# Substitutions in an antibody Fv directed at an immunity 53 family protein

The starting design was an antibody Fv whose heavy and light chains were both modelled against a largely loop-built patch on the target, an immunity 53 family protein from Chitinophagaceae. All structures and binding outcomes here were computed, and none was measured experimentally.

Target sequence: MISWIEQWFFENCDGYWEHENSISIQTSDNPGWIVEIDLSNTQLQDLSIPYSVIEISDRDWIGYSVVNKKFTGVGDIFKLEKIIELFKTLVDKYTGFQ

Starting design: VH: DVQLQESGPSLVKPSQTLSLTCSVTGDSISYEKWSWIRKFPGNRLEYMGFVAYYDLTEYNPSLKSRISITRDTSKNQYYLDLNSVTTEDTATYYCANAALEYWGQGTLVTVSA VL: DIVLTQSPATLSVTPGNSVSLSCRASQSVGSRLHWYQQKSHESPRLLIKYASESVSGIPSRFSGSGSGTDFTLSINSVETEDFGMYFCQQSFSQIPTFGGGTKLEIK

Here is the predicted structure of the unmutated complex.
Amino acid sequence: MISWIEQWFFENCDGYWEHENSISIQTSDNPGWIVEIDLSNTQLQDLSIPYSVIEISDRDWIGYSVVNKKFTGVGDIFKLEKIIELFKTLVDKYTGFQ
Amino acid sequence: DVQLQESGPSLVKPSQTLSLTCSVTGDSISYEKWSWIRKFPGNRLEYMGFVAYYDLTEYNPSLKSRISITRDTSKNQYYLDLNSVTTEDTATYYCANAALEYWGQGTLVTVSA
Amino acid sequence: DIVLTQSPATLSVTPGNSVSLSCRASQSVGSRLHWYQQKSHESPRLLIKYASESVSGIPSRFSGSGSGTDFTLSINSVETEDFGMYFCQQSFSQIPTFGGGTKLEIK
Repeated sequence: MISWIEQWFFENCDGYWEHENSISIQTSDNPGWIVEIDLSNTQLQDLSIPYSVIEISDRDWIGYSVVNKKFTGVGDIFKLEKIIELFKTLVDKYTGFQ
Repeated sequence: DVQLQESGPSLVKPSQTLSLTCSVTGDSISYEKWSWIRKFPGNRLEYMGFVAYYDLTEYNPSLKSRISITRDTSKNQYYLDLNSVTTEDTATYYCANAALEYWGQGTLVTVSA
Repeated sequence: DIVLTQSPATLSVTPGNSVSLSCRASQSVGSRLHWYQQKSHESPRLLIKYASESVSGIPSRFSGSGSGTDFTLSINSVETEDFGMYFCQQSFSQIPTFGGGTKLEIK
């Protein structure tokens, strides 16, 4: 997953975009993870997905949204890679380019 | 600021390899994408490809079997090799930075027998 | 490939008048569209980046608008130094493409 998001970021670089757009990964107070990916001027910029969460237990949950040109993924302490996988699924589903 | 300068032969025979050098001053080539572009007679511009850090490359699919872009960071230079040229490769060749903001002056390369 | 179609191919104008040049993309490029001027025997000169962003050293009479597939370069009160070729370029795909150009010439 890490090499995949590196490649996705590199493919979006045009000499300007990479200086205005960011990926952030932070811990949350739940505890858990918050992953935010700016989608401005990407193939996903017009995607709109309301927040949803799948919660199996207090220790097994994952949620995401795409709102205002931003992907936000959240999950428990063991979901960081799964959040990035979820983002990859969105890229694969909503882009016609490889 | 950043300056780019193309150099190489102005005349190449069909079936030979066209080889050009871009010399960059005012910035290091180690840290971003560095491009080759050509302009055909009749004012059509074609992006050819880039070389980036870690020697990562991407090429225009129309050229992919014939093109190689390489760099030498110790000389602050990057290179274009275009194999098996024909008269249709006659163009002015430019090097440019990733943003296509800084361009070399261009070098006309004529392919003829 | 993303095809950029520029129109008109040639635009004749009297100095002092204003003009608009069109660039249409075959698919959305967001705001990743840039405008260049090229005079004879010169390299392309960046005029507008990201559809509408100004570039240092470019006269304020040049402005850009649009997003998605339809883009316009506007030149308010054309000066004699503005005659030449104008190109649009997209950086949405990893391999950029250019439009076919618009020649701006004196009427």

Numbering is sequential along each chain, and binder residues are labelled heavy or light. Heavy Lys33, Phe50, Ala52 and Leu56 gathered around target Phe10, with the lysine also hydrogen bonding to the target backbone at Phe10 and Cys13. Target Asp14 formed a salt bridge with light Arg32 and hydrogen bonds with light Tyr50 and Ser91. Both chains packed against target Tyr16, and the light chain extended to target Asn41, Thr42 and Gln43.

## 1. Heavy A52I/A98Q, light Q27V

The interface after heavy A52I/A98Q and light Q27V was predicted to be less stable, and the variant could not be placed reliably. In the parent sequence, heavy Ala52 (CDR-H2) lay against target Phe10, heavy Ala98 (CDR-H3) grazed target Asp14 and Gly15, and light Gln27 (CDR-L1) had no consistent partner. Either enlarged heavy-chain residue may have crowded the interface.

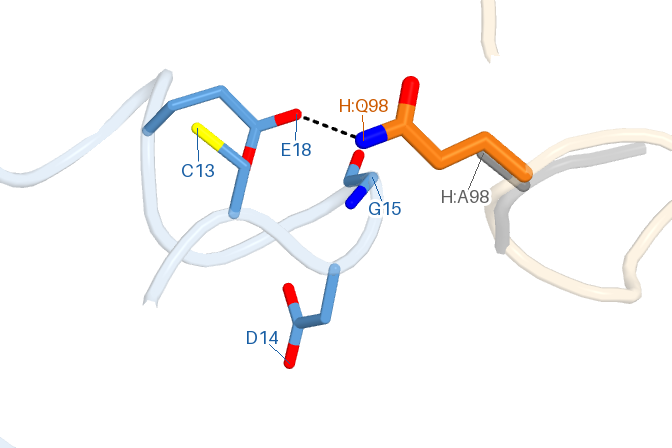
Heavy A98Q beside target Cys13, Asp14, Gly15 and Glu18, with the old side chain gray, the new one orange and target residues blue. Dashes in these pictures mark polar contacts in a single prediction; some don't hold up in repeat predictions, and the text doesn't count them.

## 2. Heavy Y53F/E101I, light R32T

Heavy Y53F/E101I with light R32T appeared to leave predicted affinity far lower, with no dependable pose. Heavy Tyr53 and Glu101 had only brushed target Phe10 and Tyr16, respectively. Light Arg32 (CDR-L1), besides pairing with target Asp14, had hydrogen bonded to target Asn12 and Asn41 and packed against Trp17. Short, neutral threonine could hardly replace that network, making it the likeliest cause.

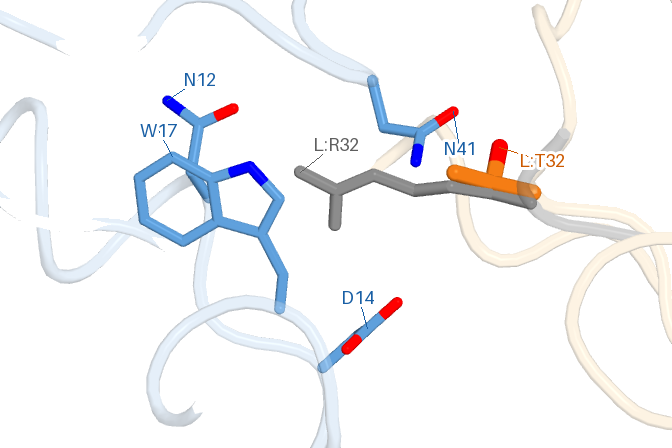
Light R32T, laid onto the earlier design's pose, with target Asn12, Asp14, Trp17 and Asn41.

## 3. Light R32K

In the light R32K variant, computed binding was weaker than in the parent sequence, and the pose was uncertain. Lysine preserved the positive charge but lacked the flat guanidinium group that lets arginine donate hydrogen bonds in several directions. Charge alone therefore seemed insufficient at this site.

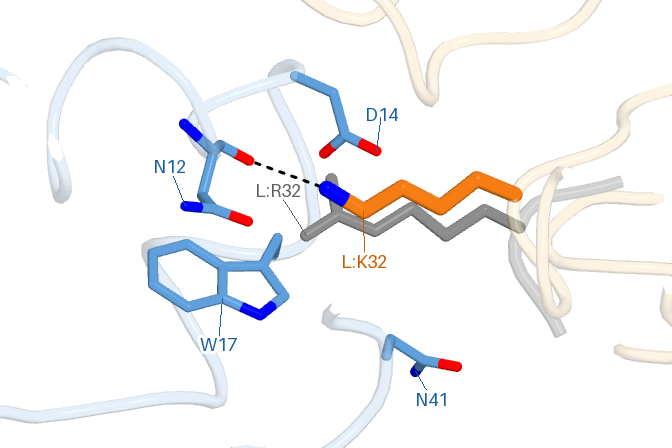
Light R32K with target Asn12, Asp14, Trp17 and Asn41.

## 4. Light R32G

With light R32G, the binder was expected to engage the target much less readily, and no reliable complex emerged. Glycine offered neither a charge for target Asp14 nor a surface for target Trp17. The loss exceeded that with lysine, suggesting that a long cationic side chain supplied part of what arginine did.

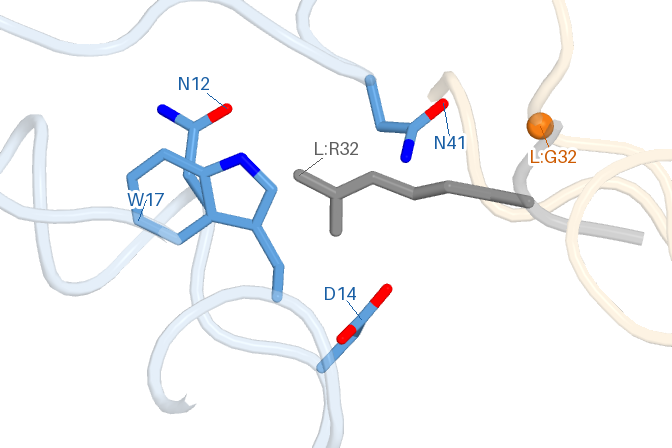
Light R32G with target Asn12, Asp14, Trp17 and Asn41.

## 5. Light P96Y

The light P96Y variant showed improved predicted binding and became the parent sequence. Light Pro96 (CDR-L3) had made no persistent target contact, whereas tyrosine just reached target Asp14. So marginal a contact did not explain the gain, although the ring may have filled space or supported the loop.

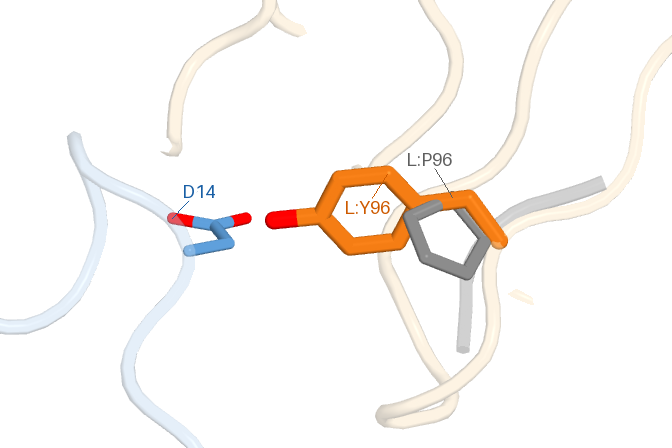
Light P96Y with target Asp14.

## 6. Heavy L56S, light S91Y/F92Q

After heavy L56S and light S91Y/F92Q, the modelled interface was far less stable, and its geometry could not be trusted. The substitutions removed the leucine covering target Phe10, the small CDR-L3 hydroxyl bonded to target Asp14, and the ring resting on target Gln43. Tyrosine may have been too bulky beside the aspartate, but no substitution was tested alone.

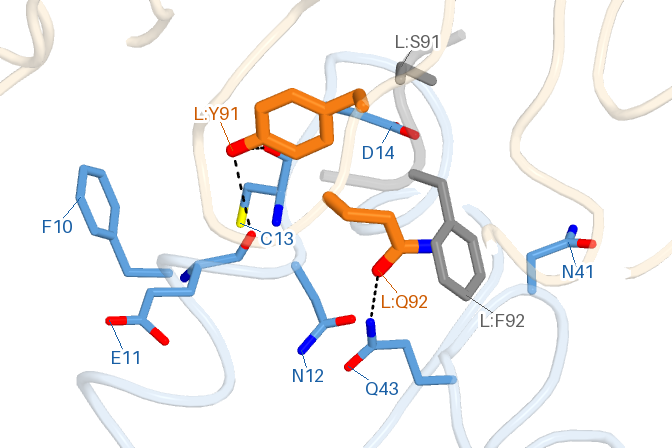
Light S91Y/F92Q with target Phe10, Glu11, Asn12, Cys13, Asp14, Asn41 and Gln43.

## 7. Light G30V/K49I

Light G30V/K49I left predicted affinity higher, and both substitutions were carried forward. Light Gly30 (CDR-L1) had scarcely reached target Asn41 and Gln45, while valine packed against both. At light framework position 49, isoleucine kept the contact lysine had made with target Tyr16, presumably without the cost of partly burying a charge. Either could have supplied the gain.

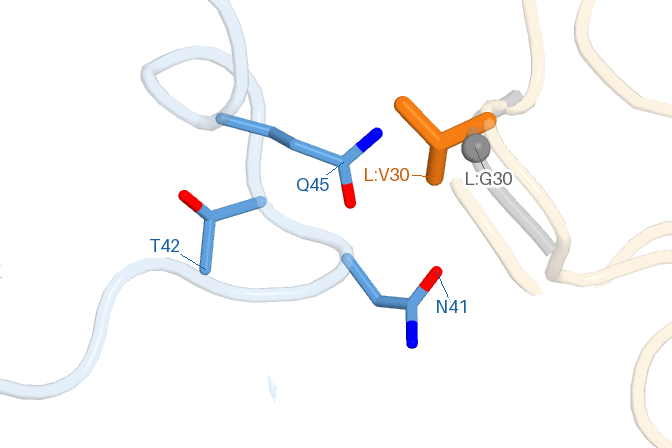
Light G30V with target Asn41, Thr42 and Gln45.

## 8. Heavy E101T, light S28G/F92P

In the heavy E101T, light S28G/F92P variant, the computed association was weaker than in the parent sequence. Heavy Thr101 stayed at the fringe of target Tyr16, and light Gly28 gained a backbone hydrogen bond to target Gln43. However, light Pro92 only skimmed target Glu11 and Gln43, losing the phenylalanine's packing, and light Ser31 lost its backbone bond to target Asn41. These losses may have outweighed the new bond.

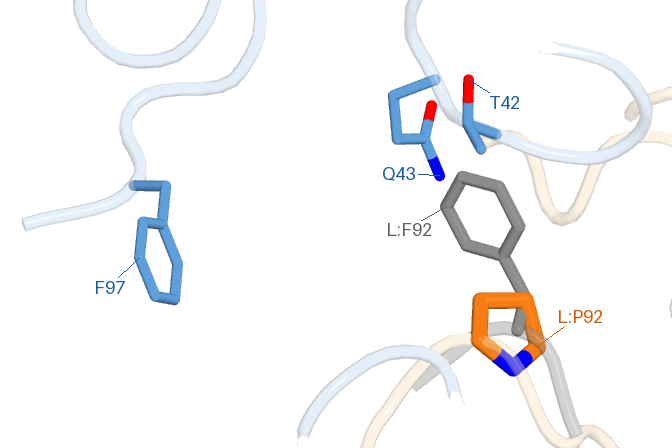
Light F92P with target Thr42, Gln43 and Phe97.

## 9. Heavy A98N/A99G, light F92L

With heavy A98N/A99G and light F92L, the binder was predicted to bind more readily, and this variant became the parent sequence. In CDR-H3, heavy Asn98 packed against target Gly15 and hydrogen bonded to target Glu18, improving on alanine's glancing contacts. Heavy Gly99 exchanged packing on target Gly15 and Tyr16 for a backbone hydrogen bond to Tyr16.

Light Leu92 kept the contact with target Gln43 and, along with light Ser93, reached target Phe97, although light Ser31 lost its bond to target Asn41. Closer polar pairing and added nonpolar contact could both have helped.

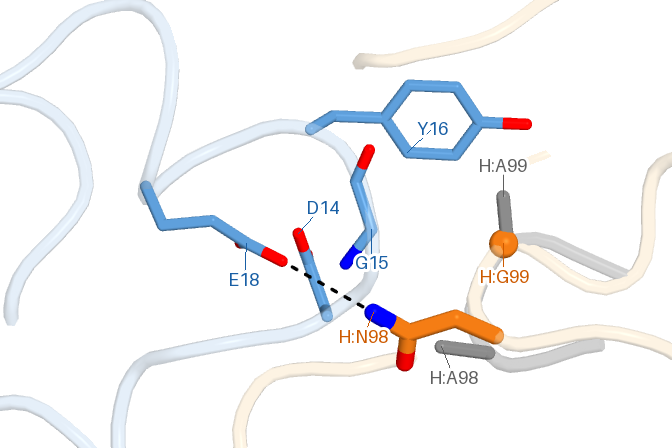
Heavy A98N/A99G with target Asp14, Gly15, Tyr16 and Glu18.

## 10. Heavy G99N, light Q27I/R32F

The heavy G99N, light Q27I/R32F variant showed reduced predicted binding and adopted a different pose. Heavy Asn99 had no stable contact, and light position 27 moved from target Phe97 to the edge of target Ile54 and Ile56. Light Phe32 lay against target Lys82, Glu85 and Leu86, having left the arginine's site. Losing that polar anchor plausibly contributed to the move.

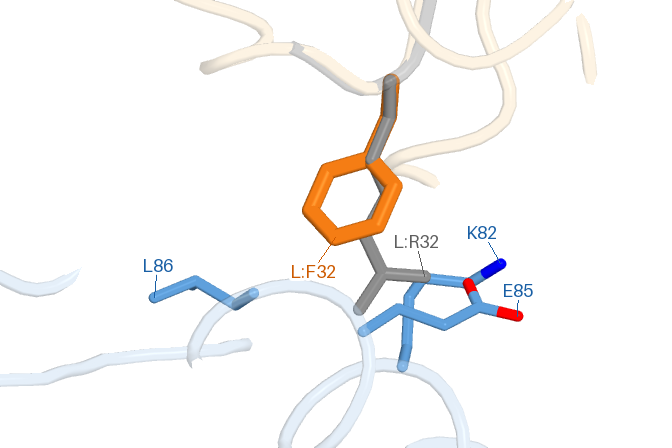
Light R32F with target Lys82, Glu85 and Leu86, the old binder laid onto the new pose.

## 11. Heavy G99V

The interface after heavy G99V was computed to be far less stable. Valine packed against target Gly15 and Tyr16, as the original alanine had, but glycine's backbone hydrogen bond to Tyr16 disappeared. The branched side chain probably held CDR-H3 away from the target loop or strained its backbone.

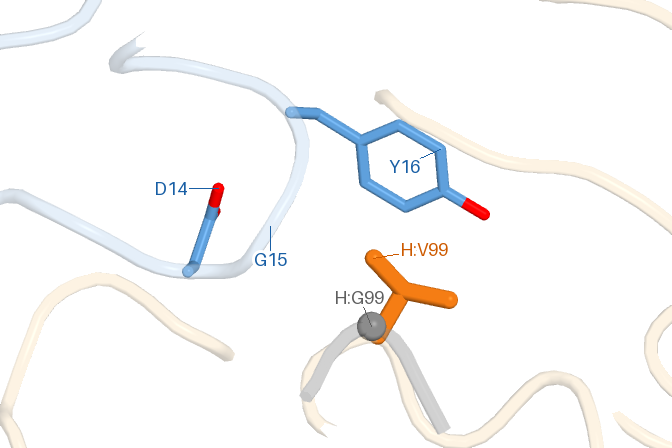
Heavy G99V with target Asp14, Gly15 and Tyr16.

## 12. Light Y50F/S91A/L92Y

Light Y50F/S91A/L92Y appeared to lower predicted affinity sharply. Light Phe50 (CDR-L2) and Ala91 still packed against the target, but neither could hydrogen bond to target Asp14. Light Tyr92 touched target Gln43 and no longer Phe97. New backbone bonds, from heavy Gly99 to target Asp14 and light Ser31 to target Asn41, did not compensate. Depriving an enclosed carboxylate of hydroxyl partners was the likeliest penalty.

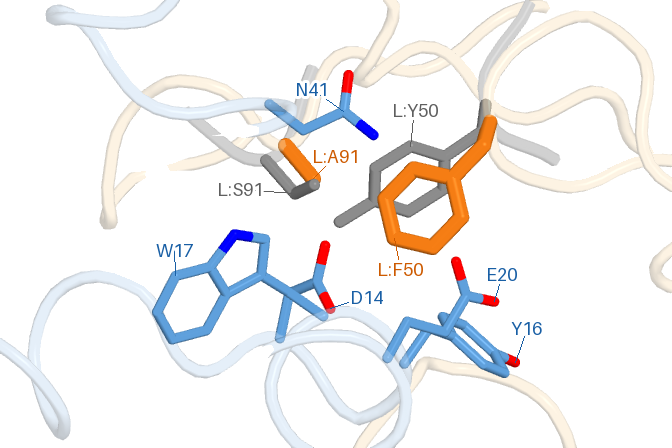
Light Y50F/S91A with target Asp14, Tyr16, Trp17, Glu20 and Asn41.

## 13. Heavy A52G

In the heavy A52G variant, modelled binding was about as strong as in the parent sequence, which was retained. Removing the methyl group ended this position's contact with target Phe10. That contact apparently mattered little, perhaps because larger heavy-chain neighbours also covered the ring.

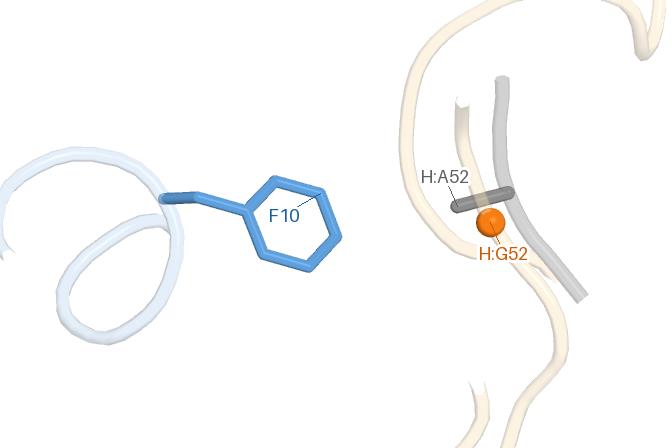
Heavy A52G with target Phe10.

## 14. Heavy G99V, light R32K/L92M

With heavy G99V and light R32K/L92M, the binder was expected to bind far less readily. Heavy Val99 again lacked the backbone bond to target Tyr16. Light Lys32 kept the hydrogen bonds to the backbone of target Asn12 and Asn41, but lost the Asp14 salt bridge and the bond to the Asn12 side chain. Light Met92 retained target Gln43 but not Phe97. The valine and lysine had each been unfavorable alone, so methionine's effect remained unclear.

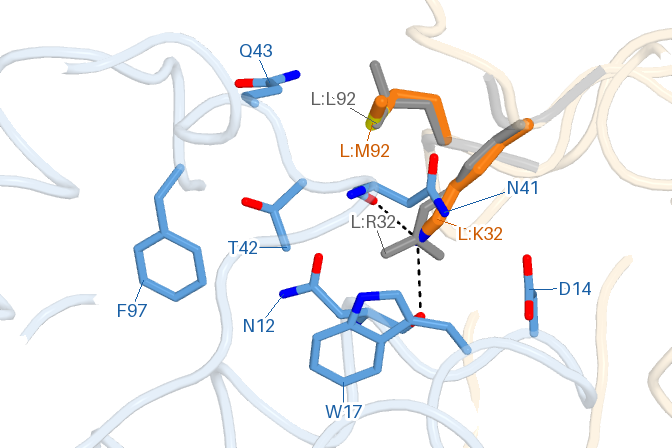
Light R32K/L92M with target Asn12, Asp14, Trp17, Asn41, Thr42, Gln43 and Phe97.

## 15. Light V30S/I49T/Y96N

The light V30S/I49T/Y96N variant showed reduced computed binding. Light Ser30 hydrogen bonded to target Asn41 but gave up Gln45, light Thr49 only grazed target Tyr16, and light Asn96 lost tyrosine's faint contact with target Cys13 and Asp14. Packing on target Gly15 and Phe97 also diminished, while new backbone bonds formed elsewhere. Smaller polar residues seemed to fill these sites less well.

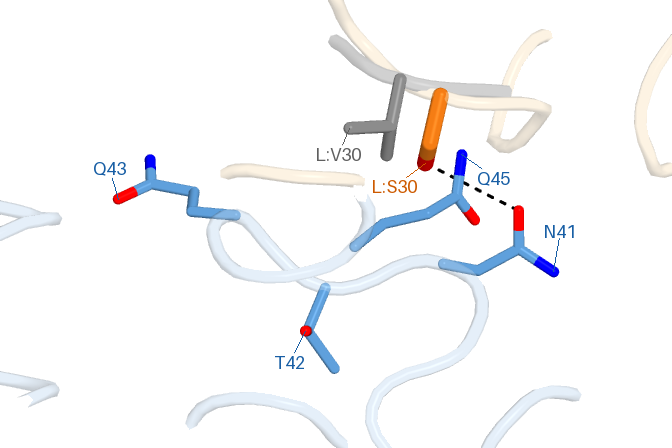
Light V30S with target Asn41, Thr42, Gln43 and Gln45.

## 16. Heavy F50Y/E101K, light S31G

The interface after heavy F50Y/E101K and light S31G was predicted to be more stable, and the substitutions were kept. Heavy Tyr50 packed against target Phe10 as phenylalanine had, and heavy Lys101, like glutamate, remained peripheral to target Tyr16. Light Gly31 restored the backbone hydrogen bond to target Asn41. That bond may have helped, as may the charge reversal near an acidic target loop, but the contributions were not separated.

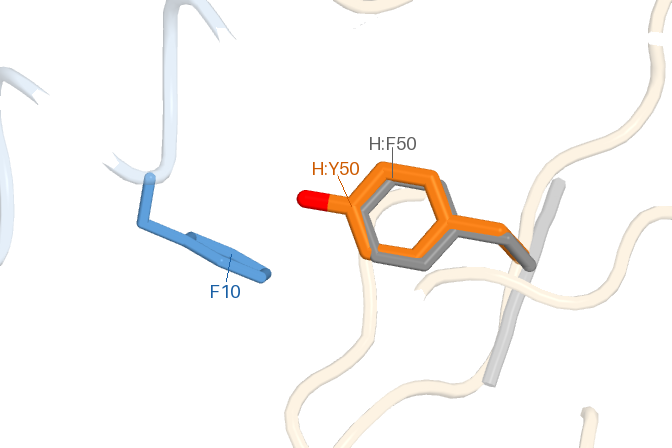
Heavy F50Y with target Phe10.

## Final design and target preferences

Variant 16 was the best design overall, with a confidently modelled interface and far better predicted binding than the start. It carried heavy F50Y/A98N/A99G/E101K and light G30V/S31G/K49I/F92L/P96Y.

Final design: VH: DVQLQESGPSLVKPSQTLSLTCSVTGDSISYEKWSWIRKFPGNRLEYMGYVAYYDLTEYNPSLKSRISITRDTSKNQYYLDLNSVTTEDTATYYCANNGLKYWGQGTLVTVSA VL: DIVLTQSPATLSVTPGNSVSLSCRASQSVVGRLHWYQQKSHESPRLLIIYASESVSGIPSRFSGSGSGTDFTLSINSVETEDFGMYFCQQSLSQIYTFGGGTKLEIK

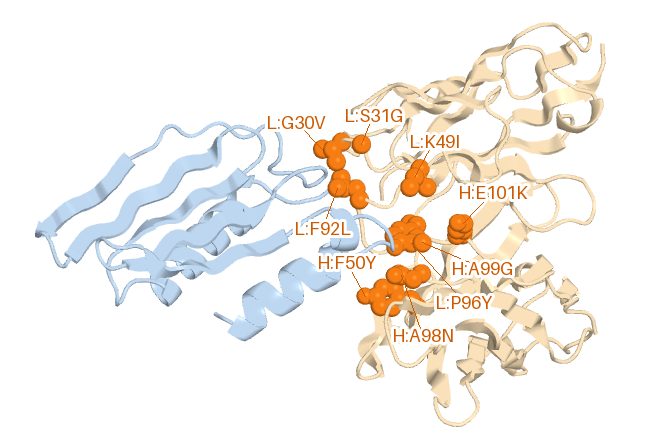
The final complex, with the target pale blue, the binder pale orange and side chains that differ from the start as orange spheres.

The predictions favored surrounding target Asp14 with arginine at light 32 and hydroxyl groups at light 50 and 91. They also favored glycine at heavy 99, whose backbone bonded to target Asp14 and Tyr16, beside an asparagine at heavy 98 that reached target Glu18. Target Phe10 remained covered by heavy Lys33, Leu56 and an aromatic ring at heavy 50, while heavy 52 tolerated alanine or glycine.

Mostly on evidence from combined substitutions, the predictions supported branched nonpolar residues at light 30, 49 and 92, against target Asn41/Gln45, Tyr16 and Gln43/Phe97, respectively. Tyrosine at light 96 helped on its own. The changes to avoid were replacing light Arg32, even with lysine, placing valine at heavy 99, and stripping the hydroxyl partners from target Asp14.